Engineer: The target is the twitching motility protein PilT: MIQLIVGTKGSGKTKTLVDMINAGTRTTSGNVVVIEKGMQLTYDIDYKARLVDMDEYHVAGADMFYGFVAGVLAGNYDITELYIDGVLKVLDHDLDTLGKVLDQLSAIAGENLKLVVTVSADRAALPESVSKYL

The starting minibinder is: GAPNPTPEELAEVLEIIRSSKNGAATADYEIGLGPKTDDEYVLVVIDFKNGKATPYTATKAQADEILRAMAEARARQ

Modelled complex:
């Protein structure tokens, strides 16, 4: 199941994300992983969550991002919650590409995985390929 | 798109998988593999020691070989 947190800069998207992550670390039976761009969340996130910085690995573009996420999931079968922040920055702000990537992630996500993706965009500007996950 | 892995790069991927306990990861590496089209797969090698992720476009035959190696590694555990 994919859940989106959509909002422009200043919309409270980061606070919503942080609150969900920290609640997840208290309630989950497995591991919580956070993939982000640039380690923006370090000071706000419970230490039990594993933070992974896409910039450390120079992740860029749709294929690399998709394969990177697949690798993180394959390396740890106990992941029950995965949070991804900064995905549009990695996709050059291409919302149609985001829709294709969400489809790919949906296909490889197990039924026991909660997958939450932030989208820094106006909700009204989302193409159907993205908005179908709302 | 990302290039097809050379035979040497594929052999390195297979060696990582064969040395892993879970069929995908060692202390230094993780292998990400996922379908892209009917005939193509995305392959990413994550190098934790050097902070690097290297993408490839794998053929279905290469992906099948990788998947077989992953299954064999898991069966040894």
């Amino acid at each position: 199941m994919i859940q989106l947190i959509v909002g422009t800069k200043g919309s409270g998207k980061t606070k919503t994300l942080v609150d969900m992550i920290n609640a997840g670390t208290r309630t989950t039976s497995g591991n919580v992983v956070v993939i982000e761009k640039g380690m923006q969340l370090t000071y706000d996130i419970d230490y039990k969550a594993r933070l992974v910085d896409m910039d450390e690995y120079h992740v860029a573009g749709a294929d690399m991002f998709y394969g990177f996420v697949a690798g993180v999931l394959a390396g740890n079968y106990d992941i029950t919650e995965l949070y991804i922040d900064g995905v549009l920055k990695v996709l050059d702000h291409d919302l149609d590409t985001l829709g294709k990537v969400l489809d790919q992630l949906s296909a490889i996500a197990g039924e026991n995985l909660k997958l939450v993706v932030t989208v820094s965009a106006d909700r009204a500007a989302l193409p159907e390929s993205v908005s179908k996950y709302l | 798109g990302a290039p097809n892995p050379t035979p040497e790069e594929l052999a390195e991927v297979l060696e990582i998988i064969r040395s892993s306990k879970n069929g995908a990861a060692t202390a230094d590496y993780e292998i990400g593999l996922g379908p892209k089209t009917d005939d193509e797969y995305v392959l990413v090698v994550i190098d934790f020691k050097n902070g690097k992720a290297t993408p490839y476009t794998a053929t279905k035959a290469q992906a099948d070989e990788i998947l077989r190696a992953m299954a064999e590694a898991r069966a040894r555990q």

All structures and binding effects here come from computation, not measurement.

What does F to K at position 48, in a binder loop, do?

Analyst: Predicted binding is weaker. F48 rests against the target's Y57, and the lysine mutant has no reliable bound pose. Losing that aromatic contact may be more than this sequence can afford, so the parent sequence stays.

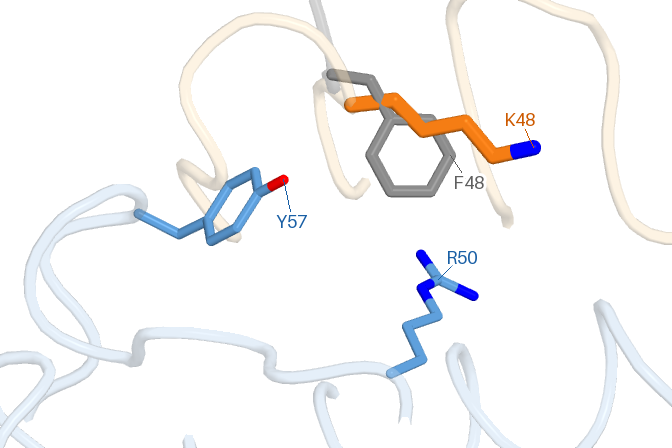
F to K at position 48, overlaid on the parent's pose, with the old side chain gray, the new one orange and target R50 and Y57 blue. In every panel, a dashed line is a polar contact in that particular model; the description keeps to bonds found in a majority of the models.

Engineer: And G to S at position 32, in the first strand?

Analyst: That makes predicted binding far weaker. G32 just grazes the target helix at G67, A70 and G71, and with serine the binder cannot be placed confidently. The fit probably leaves no room for a side chain.

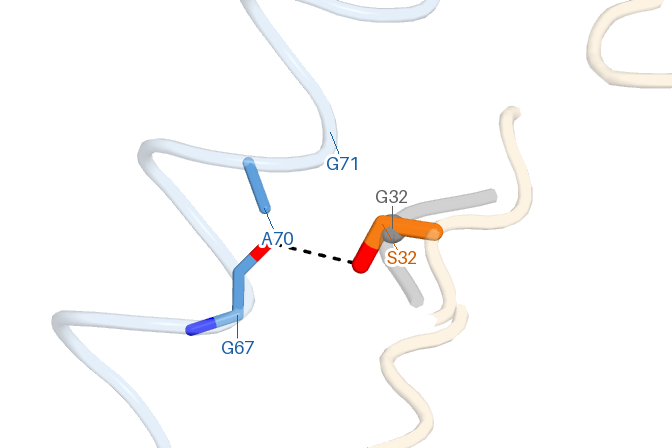
G to S at position 32, with target G67, A70 and G71.

Engineer: What about V to A at position 42, in the second strand?

Analyst: Much weaker binding is predicted. V42 sits against the target's D63 and Y66, while the alanine mutant has no dependable pose. A lone methyl group is likely too small to fill that space.

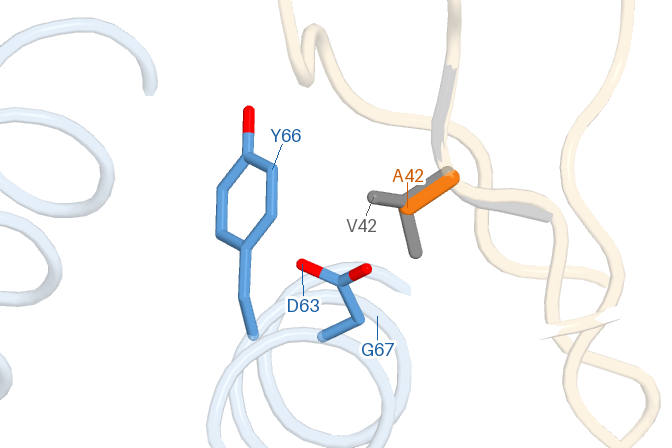
V to A at position 42, overlaid on the parent's pose, with target D63, Y66 and G67.

Engineer: Suppose G to L at position 32 comes with A to M at position 53, in the third strand.

Analyst: Predicted binding is far weaker. In the parent sequence, G32 lies close to the target helix and A53 forms a backbone-to-backbone hydrogen bond with the target's Y57. The mutant's placement is uncertain. Crowding by leucine would fit the serine result, but the two swaps cannot be separated.

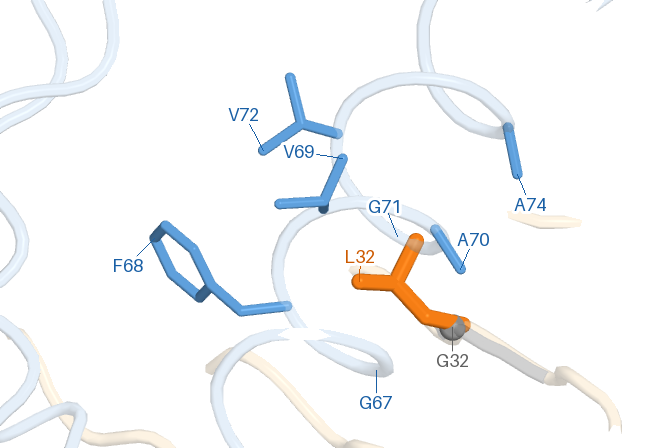
G to L at position 32, overlaid on the parent's pose, with target residues including G67, A70 and G71.

Engineer: How does I to Y at position 46, in the second strand, fare?

Analyst: It is expected to bind far more weakly. I46 nestles among the target's Y57, F68 and G71. No convincing complex emerges with tyrosine, whose long, rigid side chain may not fit this hydrophobic patch.

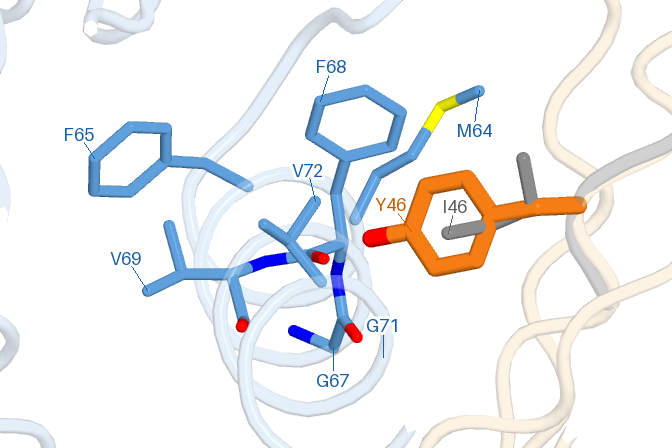
I to Y at position 46, overlaid on the parent's pose, with target residues including G67, F68 and G71.

Engineer: What happens with M to R at position 70, in the second helix?

Analyst: Predicted binding is far stronger, and this mutant becomes the parent sequence. Methionine has no consistent contact with the target, and arginine only brushes its A74. The contacts do not explain so large a gain.

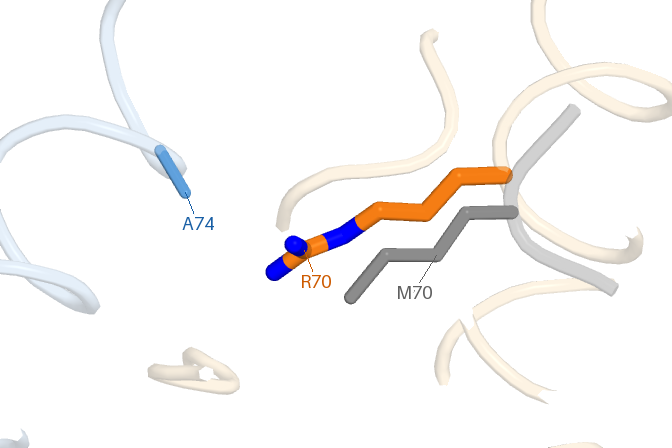
M to R at position 70, with target A74.

Engineer: In the same helix, what about R to W at position 74?

Analyst: Predicted binding is about the same, so the swap is not kept. R74 lies against the target's Y77 and hydrogen-bonds to it. Tryptophan makes no lasting contact, while binder A53 gains one with target F68. Either that compensates or the arginine contributes little.

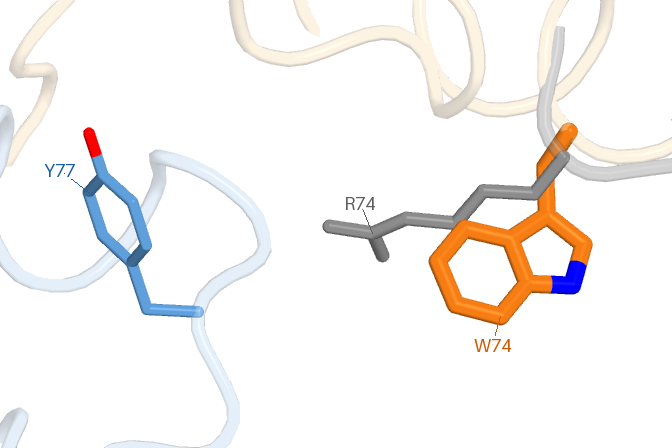
R to W at position 74, with target Y77.

Engineer: Take I to V at position 31 together with G to K at position 51, in the first and third strands.

Analyst: The pair gives stronger predicted binding, and both swaps enter the parent sequence. Residue 31 skims the target's G71 and A74 either way. Where G51 hardly reached the target, K51 lies along its E56 and Y57 and forms a salt bridge with E56. Binder A53 also gains target F68, while binder A24 loses target A74. The new charge pair is a plausible cause, though neither swap is tested alone.

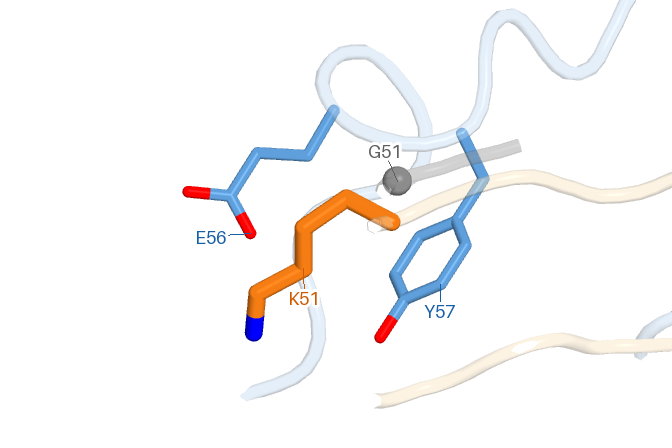
G to K at position 51, with target E56 and Y57.

Engineer: What does A to Y at position 53 do?

Analyst: Predicted binding becomes far weaker. A53 now tucks against the target's Y57 and F68, and the mutant finds no trustworthy pose. There is probably too little room for another aromatic ring.

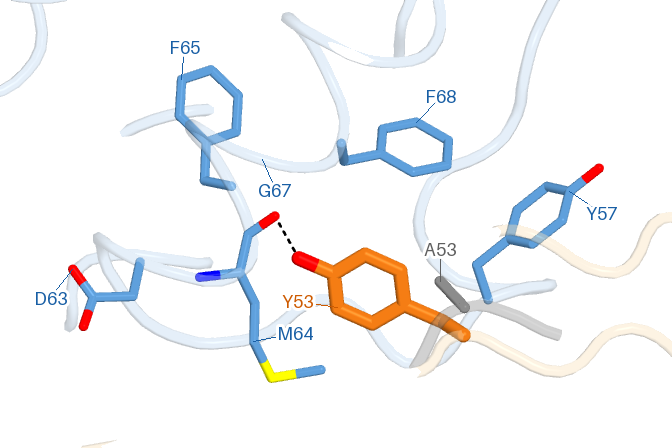
A to Y at position 53, with target residues including Y57, M64 and F68.

Engineer: And V to N at position 42?

Analyst: The prediction is much weaker binding. Asparagine keeps the contact with target Y66 but loses D63. Among other shifts, binder P35 trades its backbone hydrogen bond to Y66 for packing, and binder K51 and A53 lose target Y57 and F68, respectively. Taken with alanine, this suggests the position needs both bulk and a nonpolar surface.

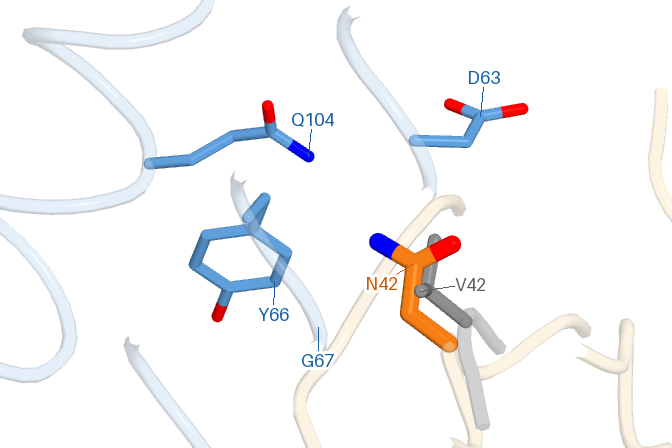
V to N at position 42, with target D63, Y66, G67 and Q104.

Engineer: How about G to Y at position 34, in the first strand?

Analyst: Modelled binding is far weaker. G34 lightly touches the target's Y66, and with tyrosine the complex is uncertain. As at position 32, glycine seems to let the strand approach the helix closely.

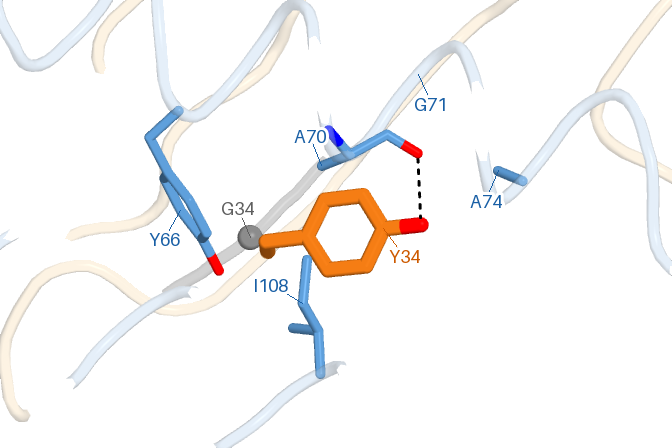
G to Y at position 34, with target residues including Y66 and A70.

Engineer: What if K to W at position 36, in a loop, accompanies I to L at position 46?

Analyst: Together they make predicted binding far weaker. Tryptophan spreads over the target's A62, D63, Y66, K100 and Q104, but gives up lysine's salt bridge with D63. Leucine keeps target F68 and loses Y57 and G71. Either loss could matter, and the tryptophan's wider footprint does not rescue the pair.

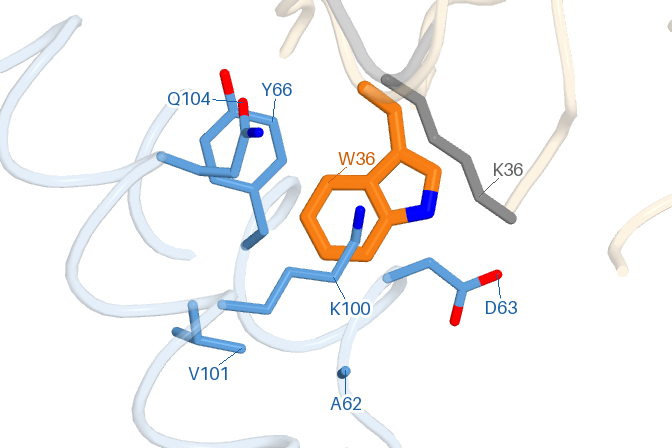
K to W at position 36, with target residues including D63, Y66, K100 and Q104.

Engineer: What comes of A to L at position 53?

Analyst: Predicted binding is essentially unchanged, and alanine stays. Leucine holds on to the target's F68 and exchanges Y57 for M64, with contacts both gained and lost elsewhere. The site apparently accepts a larger aliphatic group more readily than tyrosine's ring.

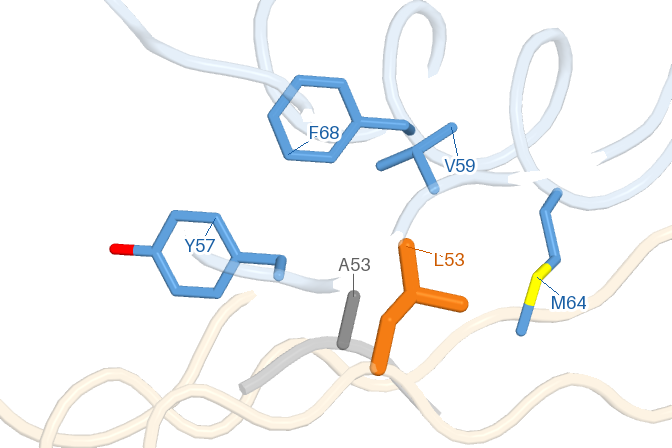
A to L at position 53, with target Y57, V59, M64 and F68.

Engineer: And L to W at position 33, in the first strand?

Analyst: Far weaker binding is expected. Both side chains merely graze the target's A70. Binder A53 loses target F68, while binder N22 and A24 gain contacts, so the interface offers no clear explanation.

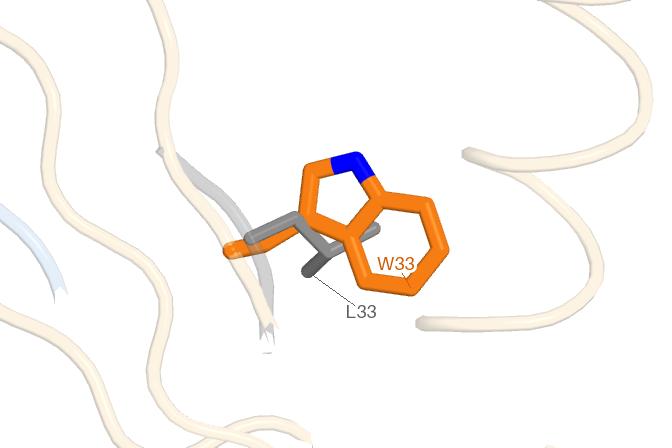
L to W at position 33, with no target residue near enough to draw.

Engineer: What does F to K at position 48 do in the current parent sequence?

Analyst: Here predicted binding is stronger, and the swap is carried forward. Lysine gives up phenylalanine's packing on target Y57 and only brushes R50 and Y57. However, binder E30 gains a salt bridge with target R50, and binder N22 and A25 settle against target Y77 and G75, so the benefit may be indirect. The same swap hurt the starting sequence. Perhaps the changes since made at positions 31, 51 and 70 hold the binder in place without the ring.

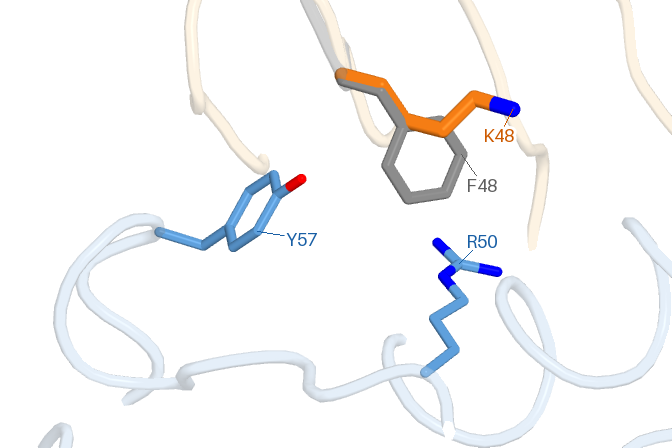
F to K at position 48, with target R50 and Y57.

Engineer: How does K to L at position 52, in the third strand, compare?

Analyst: Predicted binding holds level, so lysine remains. Either residue makes only glancing contact with the target's Y57, which suggests the charge matters little.

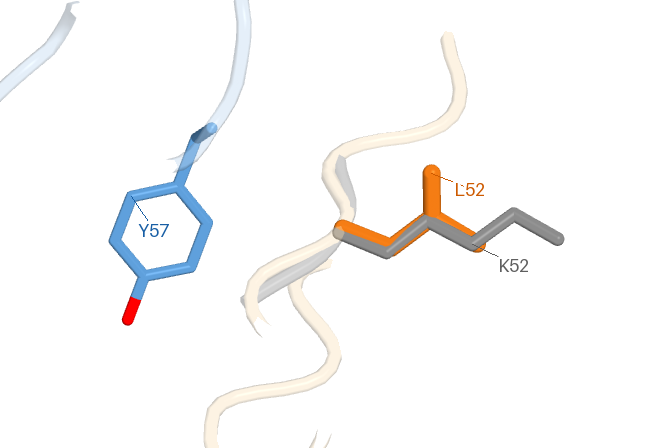
K to L at position 52, with target Y57.

Engineer: What about P to K at position 35, in the first strand?

Analyst: There is no real change in predicted binding, and proline stays. Both residues hydrogen-bond to the target's Y66 through their backbone, which is probably why the side chain can vary.

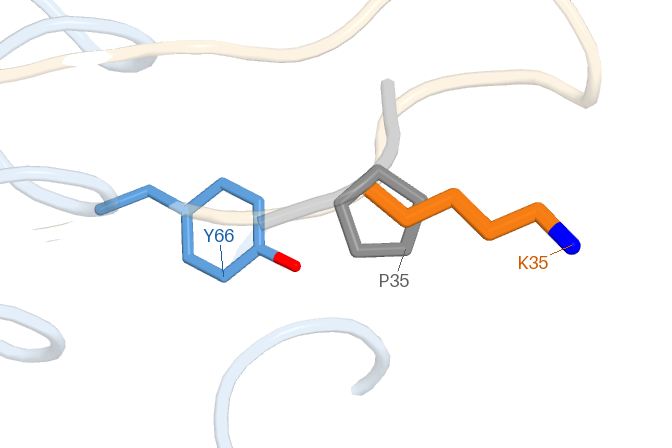
P to K at position 35, with target Y66.

Engineer: And K to R at position 52?

Analyst: It is predicted to bind about as well as the parent sequence, which is retained. Arginine keeps the positive charge and, like lysine, scarcely meets the target's Y57.

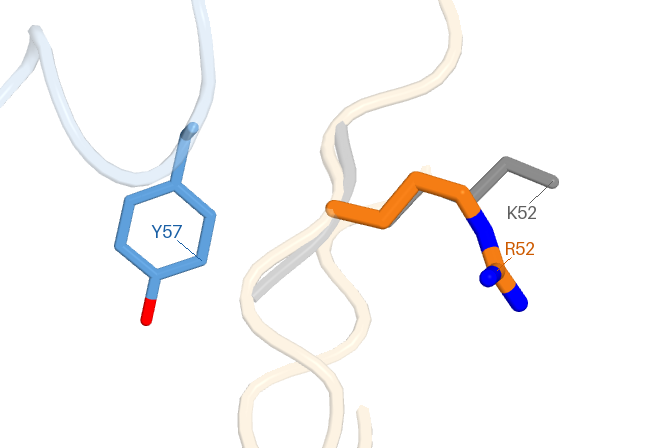
K to R at position 52, with target Y57.

Engineer: What does V to I at position 42 give?

Analyst: Much the same predicted binding, so valine stays. Isoleucine covers the target's D63 and Y66 as valine does, consistent with a preference for a branched, nonpolar side chain.

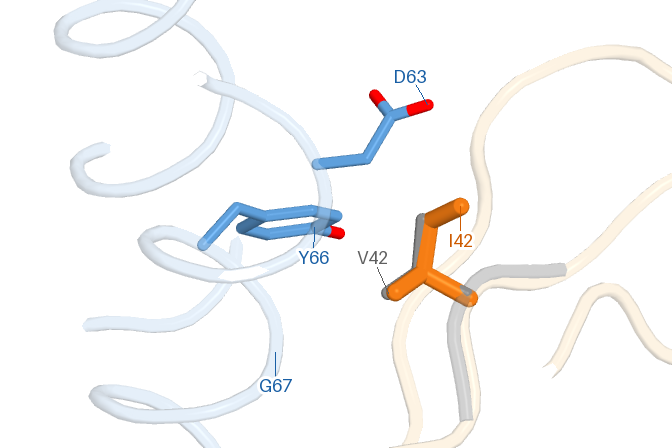
V to I at position 42, with target D63, Y66 and G67.

Engineer: Which sequence ranks best overall?

Analyst: The one combining I to V at position 31, F to K at position 48, G to K at position 51 and M to R at position 70. Its predicted binding is far stronger than the starting sequence's, and its interface is modelled with confidence: GAPNPTPEELAEVLEIIRSSKNGAATADYEVGLGPKTDDEYVLVVIDKKNKKATPYTATKAQADEILRARAEARARQ

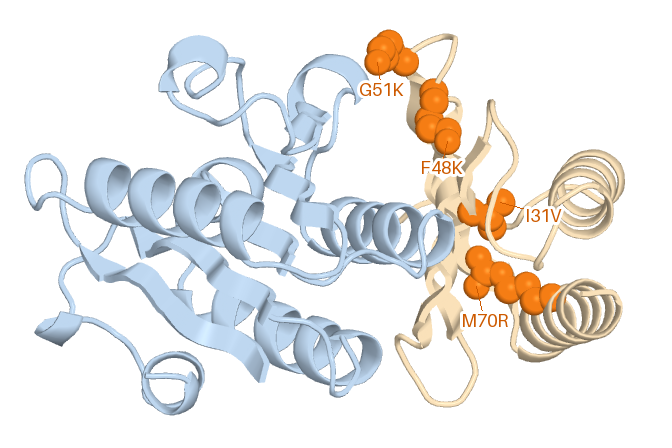
The whole complex, with the target pale blue, the binder pale orange and side chains that differ from the start as orange spheres.

Engineer: So what does this target want from a binder?

Analyst: The predictions favor a sheet lying close against the target helix from D63 to G75. On the binder, that means glycine at 32 and 34, valine or isoleucine at 42, isoleucine at 46 and alanine or leucine at 53. Binder V44 and P55 extend this nonpolar surface over target G67, F68 and M64, and the backbone at binder position 35 bonds to target Y66.

Around that core they favor complementary charges, with binder K36, K51 and E30 facing target D63, E56 and R50, respectively. Arginine at binder position 70 helps for unclear reasons, lysine at 48 helps only in the later background, and positions 35, 52 and 74 tolerate the swaps tried.

They argue against adding side chains at binder positions 32 and 34, putting a small or polar residue at 42, or placing large aromatic rings at 33, 46 and 53.